Designing a minibinder for an ImmA/IrrE family metallo-endopeptidase

The binder covers a patch of this Ruminococcus protein where an exposed strand runs beside helices, with hydrophobic side chains at the center and charged ones around the rim.

Target sequence: MKRIYQTAAEASLCCLLSCGVSALPVKPVRIVMHYDVPCLDCAHLLLEGEIGRIIKRADGRVQIVLDPSKPIPQKRFAVAHELGHYLLGHLDRPPEPEDECDADRFADGVLMPLCVLYGVRAFDTSTISRVCKVPYTAAQRRSDGFKDFRKKRKPESVLERQVYEQFRRFIDSSK

Starting design, a 68-residue minibinder: MIEIYFLKFYLIDKDGEIVFTMSIASNSKELIFEIAKEVVKTYLKINGDENTDYKLAYEEYEKLEEEL

Structure prediction before any mutation:
């Protein structure tokens, strides 16, 4: 029986709590510092078309490399995406088909936490993109997911309540 | 409170021209300088003239920390 203790969405909320994140936009480079992961913005270390990549150093520790020519929102998302690979254990085994999607779900949860977006009433793509400083396509995916969230009227999880409370001052200041 | 250091590096050739830049963020300045030296060494092996003097300059870069 496989152990399933944490989904990508749950991991993202745990990450926000562990790092004490309390305002939007979320700063992913500050988050990776909590995990002792350096971040390099450095030309010529990535394959053509890559925005960011997590790599192993000679001592076995990891670092994130970014392409300086890429836009800031895309680099912010890439940092969170690569952290997702790290925290979800993707670097410890051969790649699986779901890994990229799960890393995206992790990055979505870290950069665009639904309970916080609900609290500040950021529902449309344009507002989410602006408030979270993420790529428009990521904000659009989040906005579409909001329709499902509101339609189903599911009870708030313990993690979501804890994240909401951690962001409470930020949420209240938006009113 | 996590300390964050963000340094921007400039590799400067004998003519005073900046030929390579990079920015490194870490909670350890020692690690930043270690990584910078590794990247520069690799860059020079591939692209530089091994007999040419280069200088590595750096500055603290507070603005990028704010943006990422």
């Amino acid at each position: 029986m496989k152990r399933i203790y944490q989904t990508a969405a749950e991991a993202s909320l745990c990450c926000l709590l562990s790092c004490g994140v309390s305002a939007l936009p979320v700063k992913p480079v500050r988050i990776v510092m909590h995990y002792d992961v350096p971040c390099l913005d450095c030309a010529h270390l990535l394959l053509e078309g890559e925005i960011g990549r997590i790599i192993k150093r000679a001592d076995g520790r990891v670092q994130i490399v970014l392409d300086p020519s890429k836009p800031i929102p895309q680099k912010r998302f890439a940092v969170a995406h690569e952290l997702g690979h790290y925290l979800l254990g993707h670097l410890d085994r051969p790649p699986e088909p779901e890994d990229e999607c799960d890393a995206d779900r992790f990055a979505d949860g870290v950069l665009m936490p639904l309970c916080v977006l609900y609290g500040v009433r950021a529902f449309d793509t344009s507002t989410i993109s602006r408030v979270c400083k993420v790529p428009y396509t990521a904000a659009q995916r989040r906005s579409d997911g909001f329709k499902d969230f509101r339609k189903k009227r599911k009870p708030e999880s313990v993690l979501e309540r804890q994240v909401y409370e951690q962001f409470r001052r930020f949420i209240d200041s938006s009113k | 409170m996590i300390e964050i250091y963000f340094l921007k590096f400039y590799l400067i050739d004998k003519d005073g021209e900046i030929v390579f830049t990079m920015s490194i963020a870490s909670n350890s300045k020692e690690l930043i300088f270690e990584i910078a030296k590794e990247v520069v060494k690799t860059y020079l092996k591939i692209n530089g003239d091994e007999n040419t003097d280069y200088k590595l300059a750096y500055e603290e870069y507070e603005k990028l920390e704010e943006e990422l």

All structures and binding outcomes here are computer predictions, not measurements. Each mutant is made from, and compared with, the working design, the best one so far. Mutations are always in the binder, and the residues they contact belong to the target.

1. What happens with Phe20Leu, Thr21Val and Glu65Asp? On the binder's second strand, Phe20 rests on target Cys42 and Thr21 has no steady partner, while helical Glu65 forms a salt bridge with Arg30. Prediction: this mutant binds more tightly and becomes the working design. Leu20 and Val21 only graze the target, but Asp65 pairs with both Lys27 and Arg30. The shorter acid may fit better between these positive charges, though its contribution is not isolated.

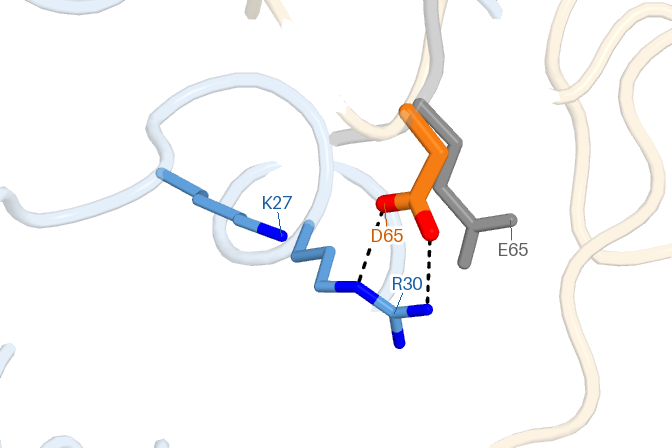
Glu65Asp beside target Lys27 and Arg30, with the old side chain gray, the new one orange and target residues blue. Throughout, dashed lines are the polar contacts of just the one model drawn; the text counts only contacts that most of the models share.

2. What do Val39Thr, Tyr61Asp and Glu67Asn do? Val39, in the first helix, brushes target Leu40 and Cys42, Tyr61 has no lasting contact, and Glu67 lies against Ile72. Prediction: binding is tighter, and all three mutations carry forward. Their own contacts change little, but binder Phe6, Leu20 and Ile35 settle against Arg30, Cys42 and Leu40, respectively, so the benefit may be indirect.

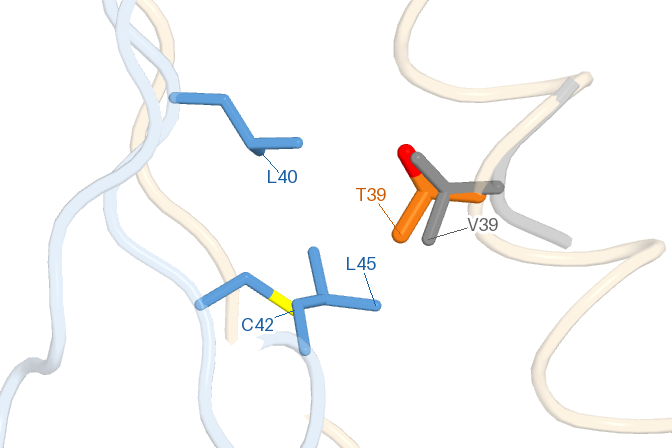
Val39Thr near target Leu40, Cys42 and Leu45.

3. How do Leu20Ile, Glu38Lys and Leu68Lys fare? Leu20 touches target Cys42, and Glu38 pairs with Arg57. Terminal Leu68 hydrogen-bonds to the Val29 backbone and nestles against Val29, Lys75 and Arg76. Prediction: the mutant binds far more weakly and is dropped. Ile20 loses its contact, Lys38 sits near the like-charged Arg57, and Lys68 retains only its packing against Val29. Charge repulsion and lost packing probably both contribute.

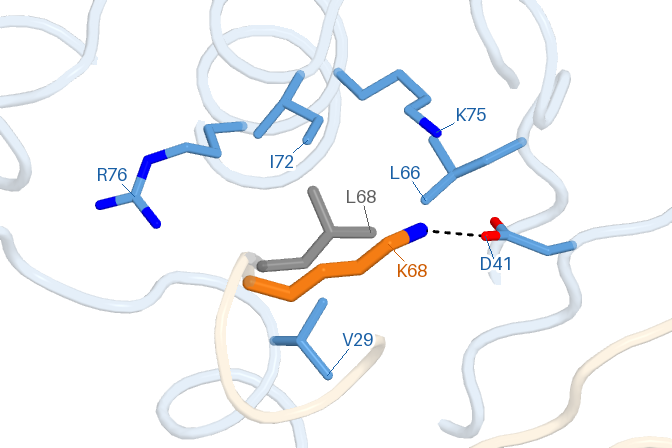
Leu68Lys among target Val29, Asp41, Leu66, Ile72, Lys75 and Arg76.

4. What about Asn27Thr, Leu31Ile and Glu38Asp? Loop residue Asn27 hydrogen-bonds to target Asp36 and the Met33 backbone, Leu31 leans on Pro38, and Glu38 pairs with Arg57. Prediction: binding is about the same, so the working design stays. Thr27 trades its hydrogen bonds for packing on Met33, Ile31 still meets Pro38, and Asp38 loses the salt bridge. These polar contacts appear dispensable or compensated.

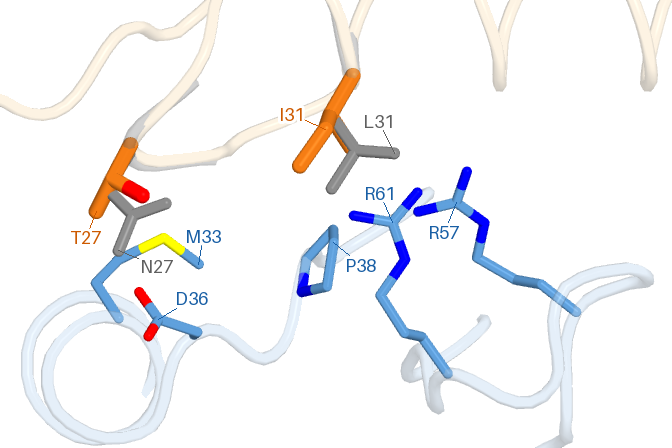
Leu31Ile and Asn27Thr with target Met33, Asp36, Pro38, Arg57 and Arg61.

5. What follows from Ala25Val with Glu38Gln? Ala25, on the second strand, hydrogen-bonds backbone to backbone with target Cys39, and Glu38 again faces Arg57. Prediction: the pair binds more weakly and is set aside. Val25 keeps the backbone bond and presses on Val29 and Met33, while Gln38 loses its partner. Since mutant 4 tolerates losing that salt bridge, crowding by valine is the likelier cause.

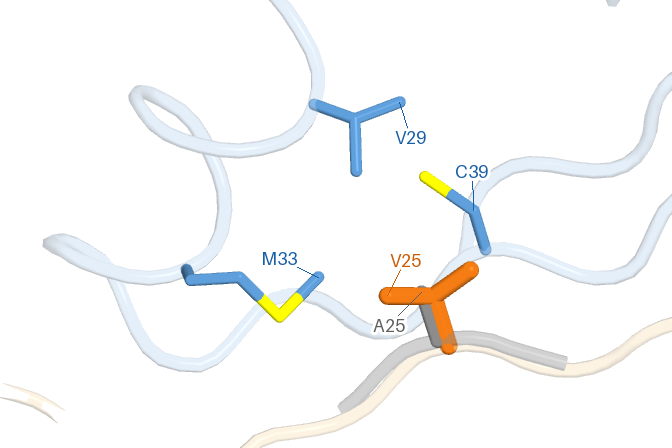
Ala25Val next to target Val29, Met33 and Cys39.

6. Where do Ser23Phe, Glu38Gly and Asp65Ser lead? Ser23 pairs its backbone with target Asp41, Glu38 bridges to Arg57, and Asp65 engages Lys27 and Arg30. Prediction: weaker binding leaves the working design in place. Phe23 keeps the pairing and adds packing on Asp41 and Pro68, but Gly38 makes no steady contact and Ser65 only hydrogen-bonds to Arg30. Lost charge pairing, or glycine loosening the helix, may outweigh the added packing.

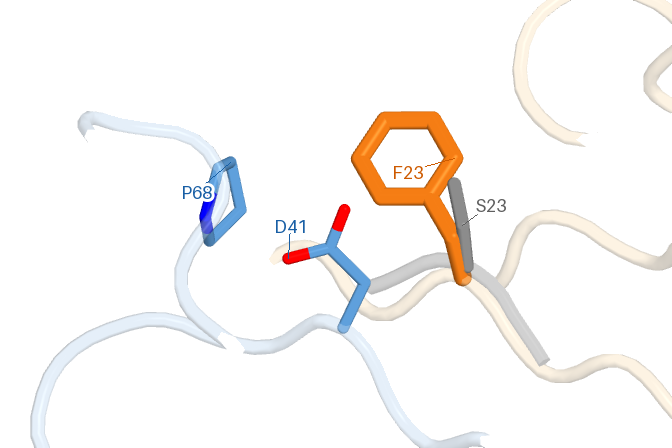
Ser23Phe by target Asp41 and Pro68.

7. What is the effect of Phe6Met, Met22Asp and Asp65Glu? Phe6, on the first strand, lies on target Arg30, Met22 covers Leu40 and Cys42, and Asp65 holds Lys27 and Arg30. Prediction: the mutant binds much more weakly and is discarded. Met6 shifts to Val29, Glu65 loses Lys27, and Asp22 gives up Leu40 while gaining a hydrogen bond to His44. Placing a charge on a hydrophobic patch is plausibly costly.

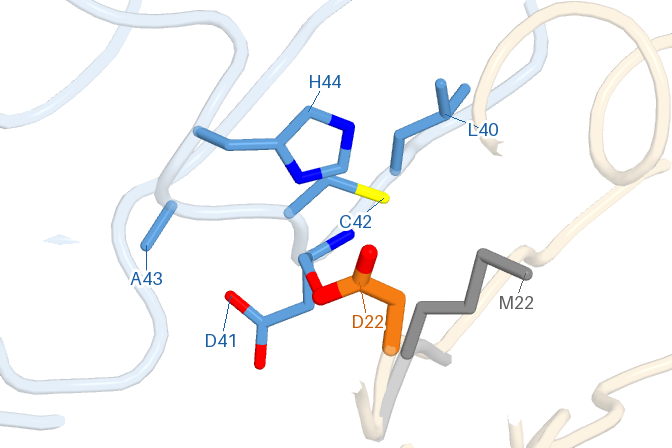
Met22Asp along target Leu40, Asp41, Cys42, Ala43 and His44.

8. How does the binder respond to Val21Met and Ser26Arg? Val21 skims target Asp41 and Cys42, and Ser26, at the strand's end, sits against Pro38. Prediction: binding is far weaker, and neither mutation is kept. No reliable bound arrangement emerges, so contacts cannot explain the result. Arginine may simply be too large for serine's place.

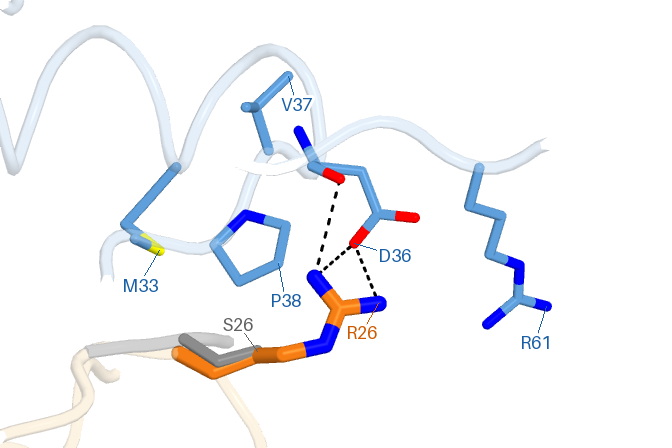
Ser26Arg with target Met33, Asp36, Val37, Pro38 and Arg61.

9. What comes of Ser23Thr, Ile24Val and Ala25Gln? Ser23 and Ala25 pair with the backbones of target Asp41 and Cys39, and Ile24 rests on Leu40. Prediction: this mutant binds far more weakly, so the working design stands. The backbone bonds survive, but Val24 only brushes the target, and binder Phe6, Leu20 and Ile35 slip off Arg30, Cys42 and Leu40. The altered strand may seat the whole binder less snugly.

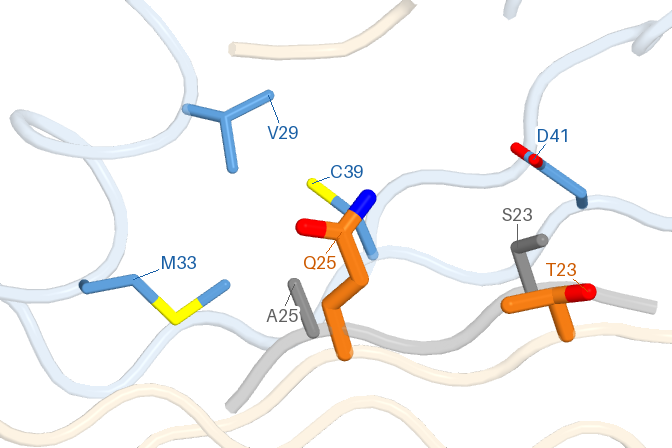
Ala25Gln and Ser23Thr opposite target Val29, Met33, Cys39 and Asp41.

10. And Ser23Asn, Ser26Asn and Thr39Val? The serines meet target Asp41 and Pro38, and Thr39 lightly touches Leu40, Cys42 and Leu45. Prediction: the combination binds more weakly and is not adopted. Both asparagines preserve the serines' contacts and Val39 packs against Leu45, yet binder Phe6 leaves Arg30 and Ile35 leaves Leu40. Those contacts arrived with mutant 2, whose Val39Thr is reversed here, but the cause remains uncertain.

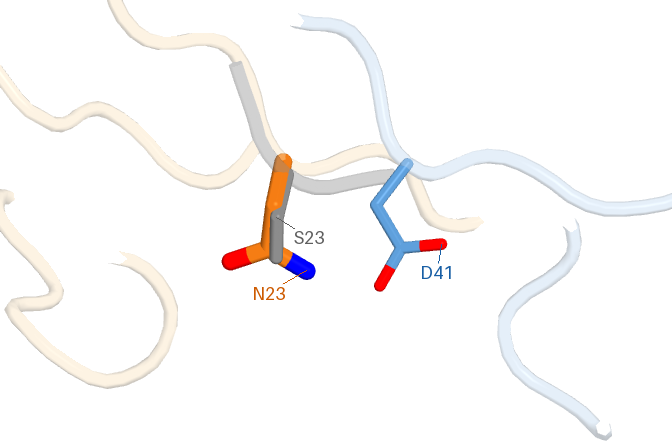
Ser23Asn beside target Asp41.

11. What do Ala25Leu and Glu34Met bring? Ala25 pairs with target Cys39, and Glu34, in the first helix, forms a salt bridge with Arg57. Prediction: much weaker binding rules this mutant out. Leu25 pushes against Val29 and Cys39, Met34 only grazes the surface around Arg57, and binder Phe6 and Ile35 lose packing. Leucine may wedge the proteins apart, with the lost charge possibly adding to the cost.

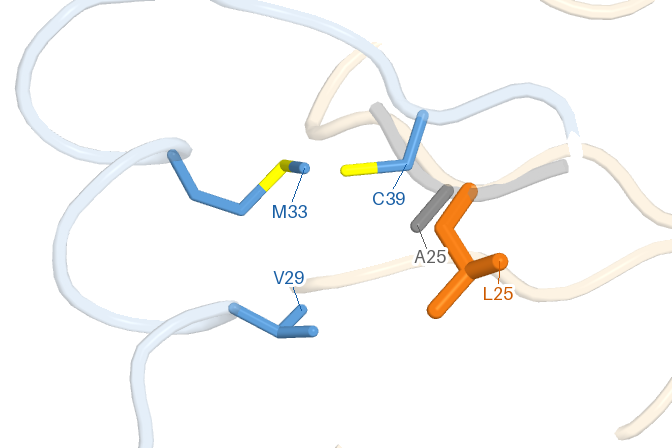
Ala25Leu against target Val29, Met33 and Cys39.

12. What happens with Ile4Tyr and Val21Asp? Ile4, in the opening loop, lies on target Arg30 and Met33, while Val21 skims Asp41 and Cys42. Prediction: the mutant binds more tightly and takes over as the working design. Tyr4 keeps isoleucine's contacts and both packs against and hydrogen-bonds to His34, while binder Phe6 moves onto Met33. Asp21 hardly meets the target, so tyrosine's broad ring and polar tip are the likelier source of the gain.

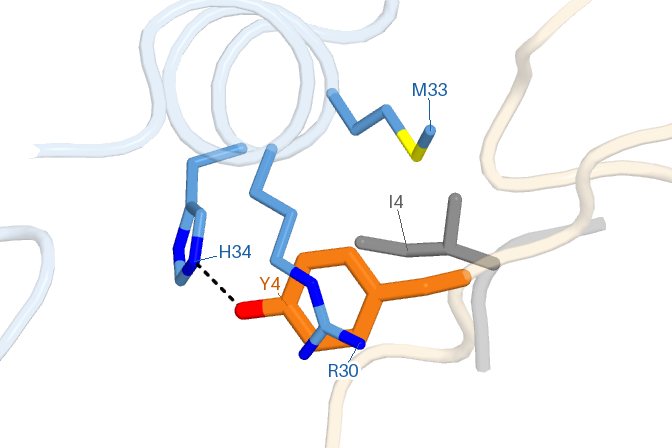
Ile4Tyr over target Arg30, Met33 and His34.

13. How do Ala25Asp and Glu38Asp fare together? Ala25 pairs with target Cys39, and Glu38 with Arg57. Prediction: they bind far more weakly and are left behind. Asp38 keeps the salt bridge this time, but Asp25 abuts hydrophobic Val29, and binder Tyr4 loses His34. Because mutant 4 tolerates Glu38Asp, suspicion falls on the bulk and charge of Asp25.

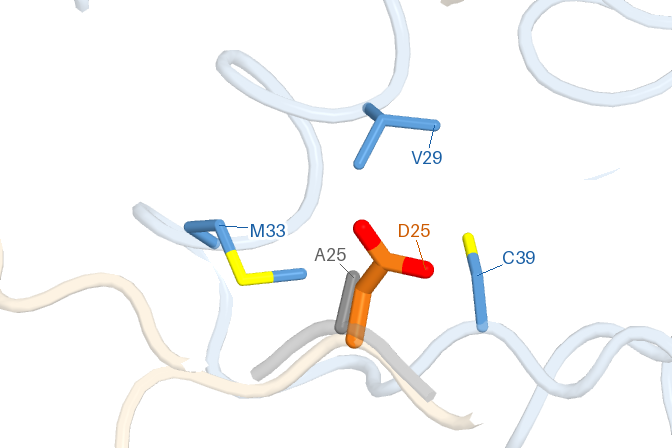
Ala25Asp facing target Val29, Met33 and Cys39.

14. What about Glu34Asp, Glu38Ser and Glu66Val? Glu34 now bridges to target Arg57 and Arg61, Glu38 to Arg57, and Glu66 brushes Lys27 and Lys133. Prediction: binding is essentially unchanged, and the working design remains. Neither Asp34 nor Ser38 has a steady partner, and Val66 just grazes Lys27. These salt bridges seem to add little, perhaps because water competes for the charges.

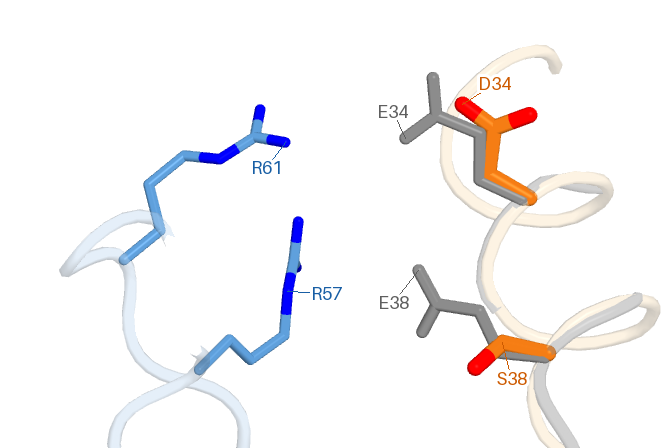
Glu34Asp and Glu38Ser near target Arg57 and Arg61.

15. What results from Tyr4Lys with Ala25Glu? Tyr4 covers target Arg30, Met33 and His34, and Ala25 pairs with Cys39. Prediction: the mutant binds much more weakly and is not kept. Lys4 loses His34 and brings positive charge near Arg30, while Glu25 presses on Met33, which binder Ile2 and Phe6 no longer touch. Repulsion and crowding could each be responsible.

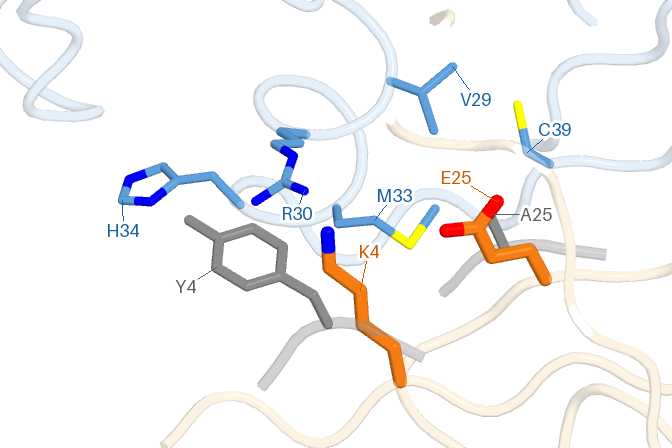
Ala25Glu and Tyr4Lys with target Val29, Arg30, Met33, His34 and Cys39.

The best design is mutant 12, predicted to bind far more tightly than the start. It carries Ile4Tyr, Phe20Leu, Thr21Asp, Val39Thr, Tyr61Asp, Glu65Asp and Glu67Asn.

Final sequence: MIEYYFLKFYLIDKDGEIVLDMSIASNSKELIFEIAKETVKTYLKINGDENTDYKLAYEEDEKLDENL

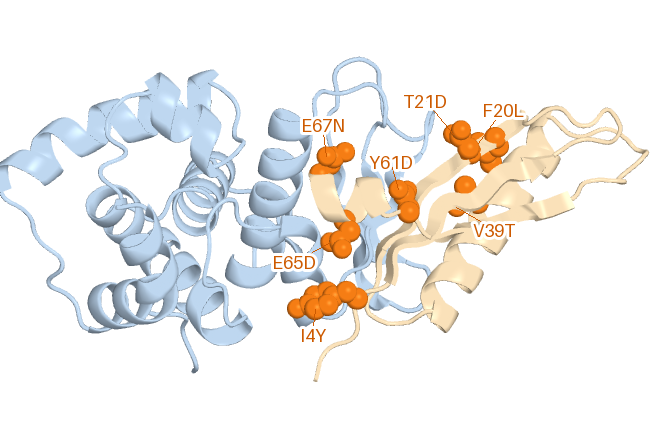
The whole final complex, with the target pale blue, the binder pale orange and side chains that differ from the start as orange spheres.

What does this target want? The predictions favor a binder strand that pairs with target Cys39 and Asp41 through small residues, Ala25 and Ser23, with Ser26 against Pro38. Hydrophobic Leu20, Met22, Ile24 and Ile35 cover the target's Leu40 and Cys42 patch. Binder Tyr4 suits the helix bearing Arg30, Met33 and His34, Asp65 complements target Lys27 and Arg30, and Leu68 anchors at target Val29. The salt bridges from binder Glu34 and Glu38 look optional.

Although mutations always come in groups here, the predictions argue against anything larger than alanine at binder position 25, larger replacements for serines 23 and 26, a charge at 22, and lysine at 4, 38 or 68, near the target's arginines.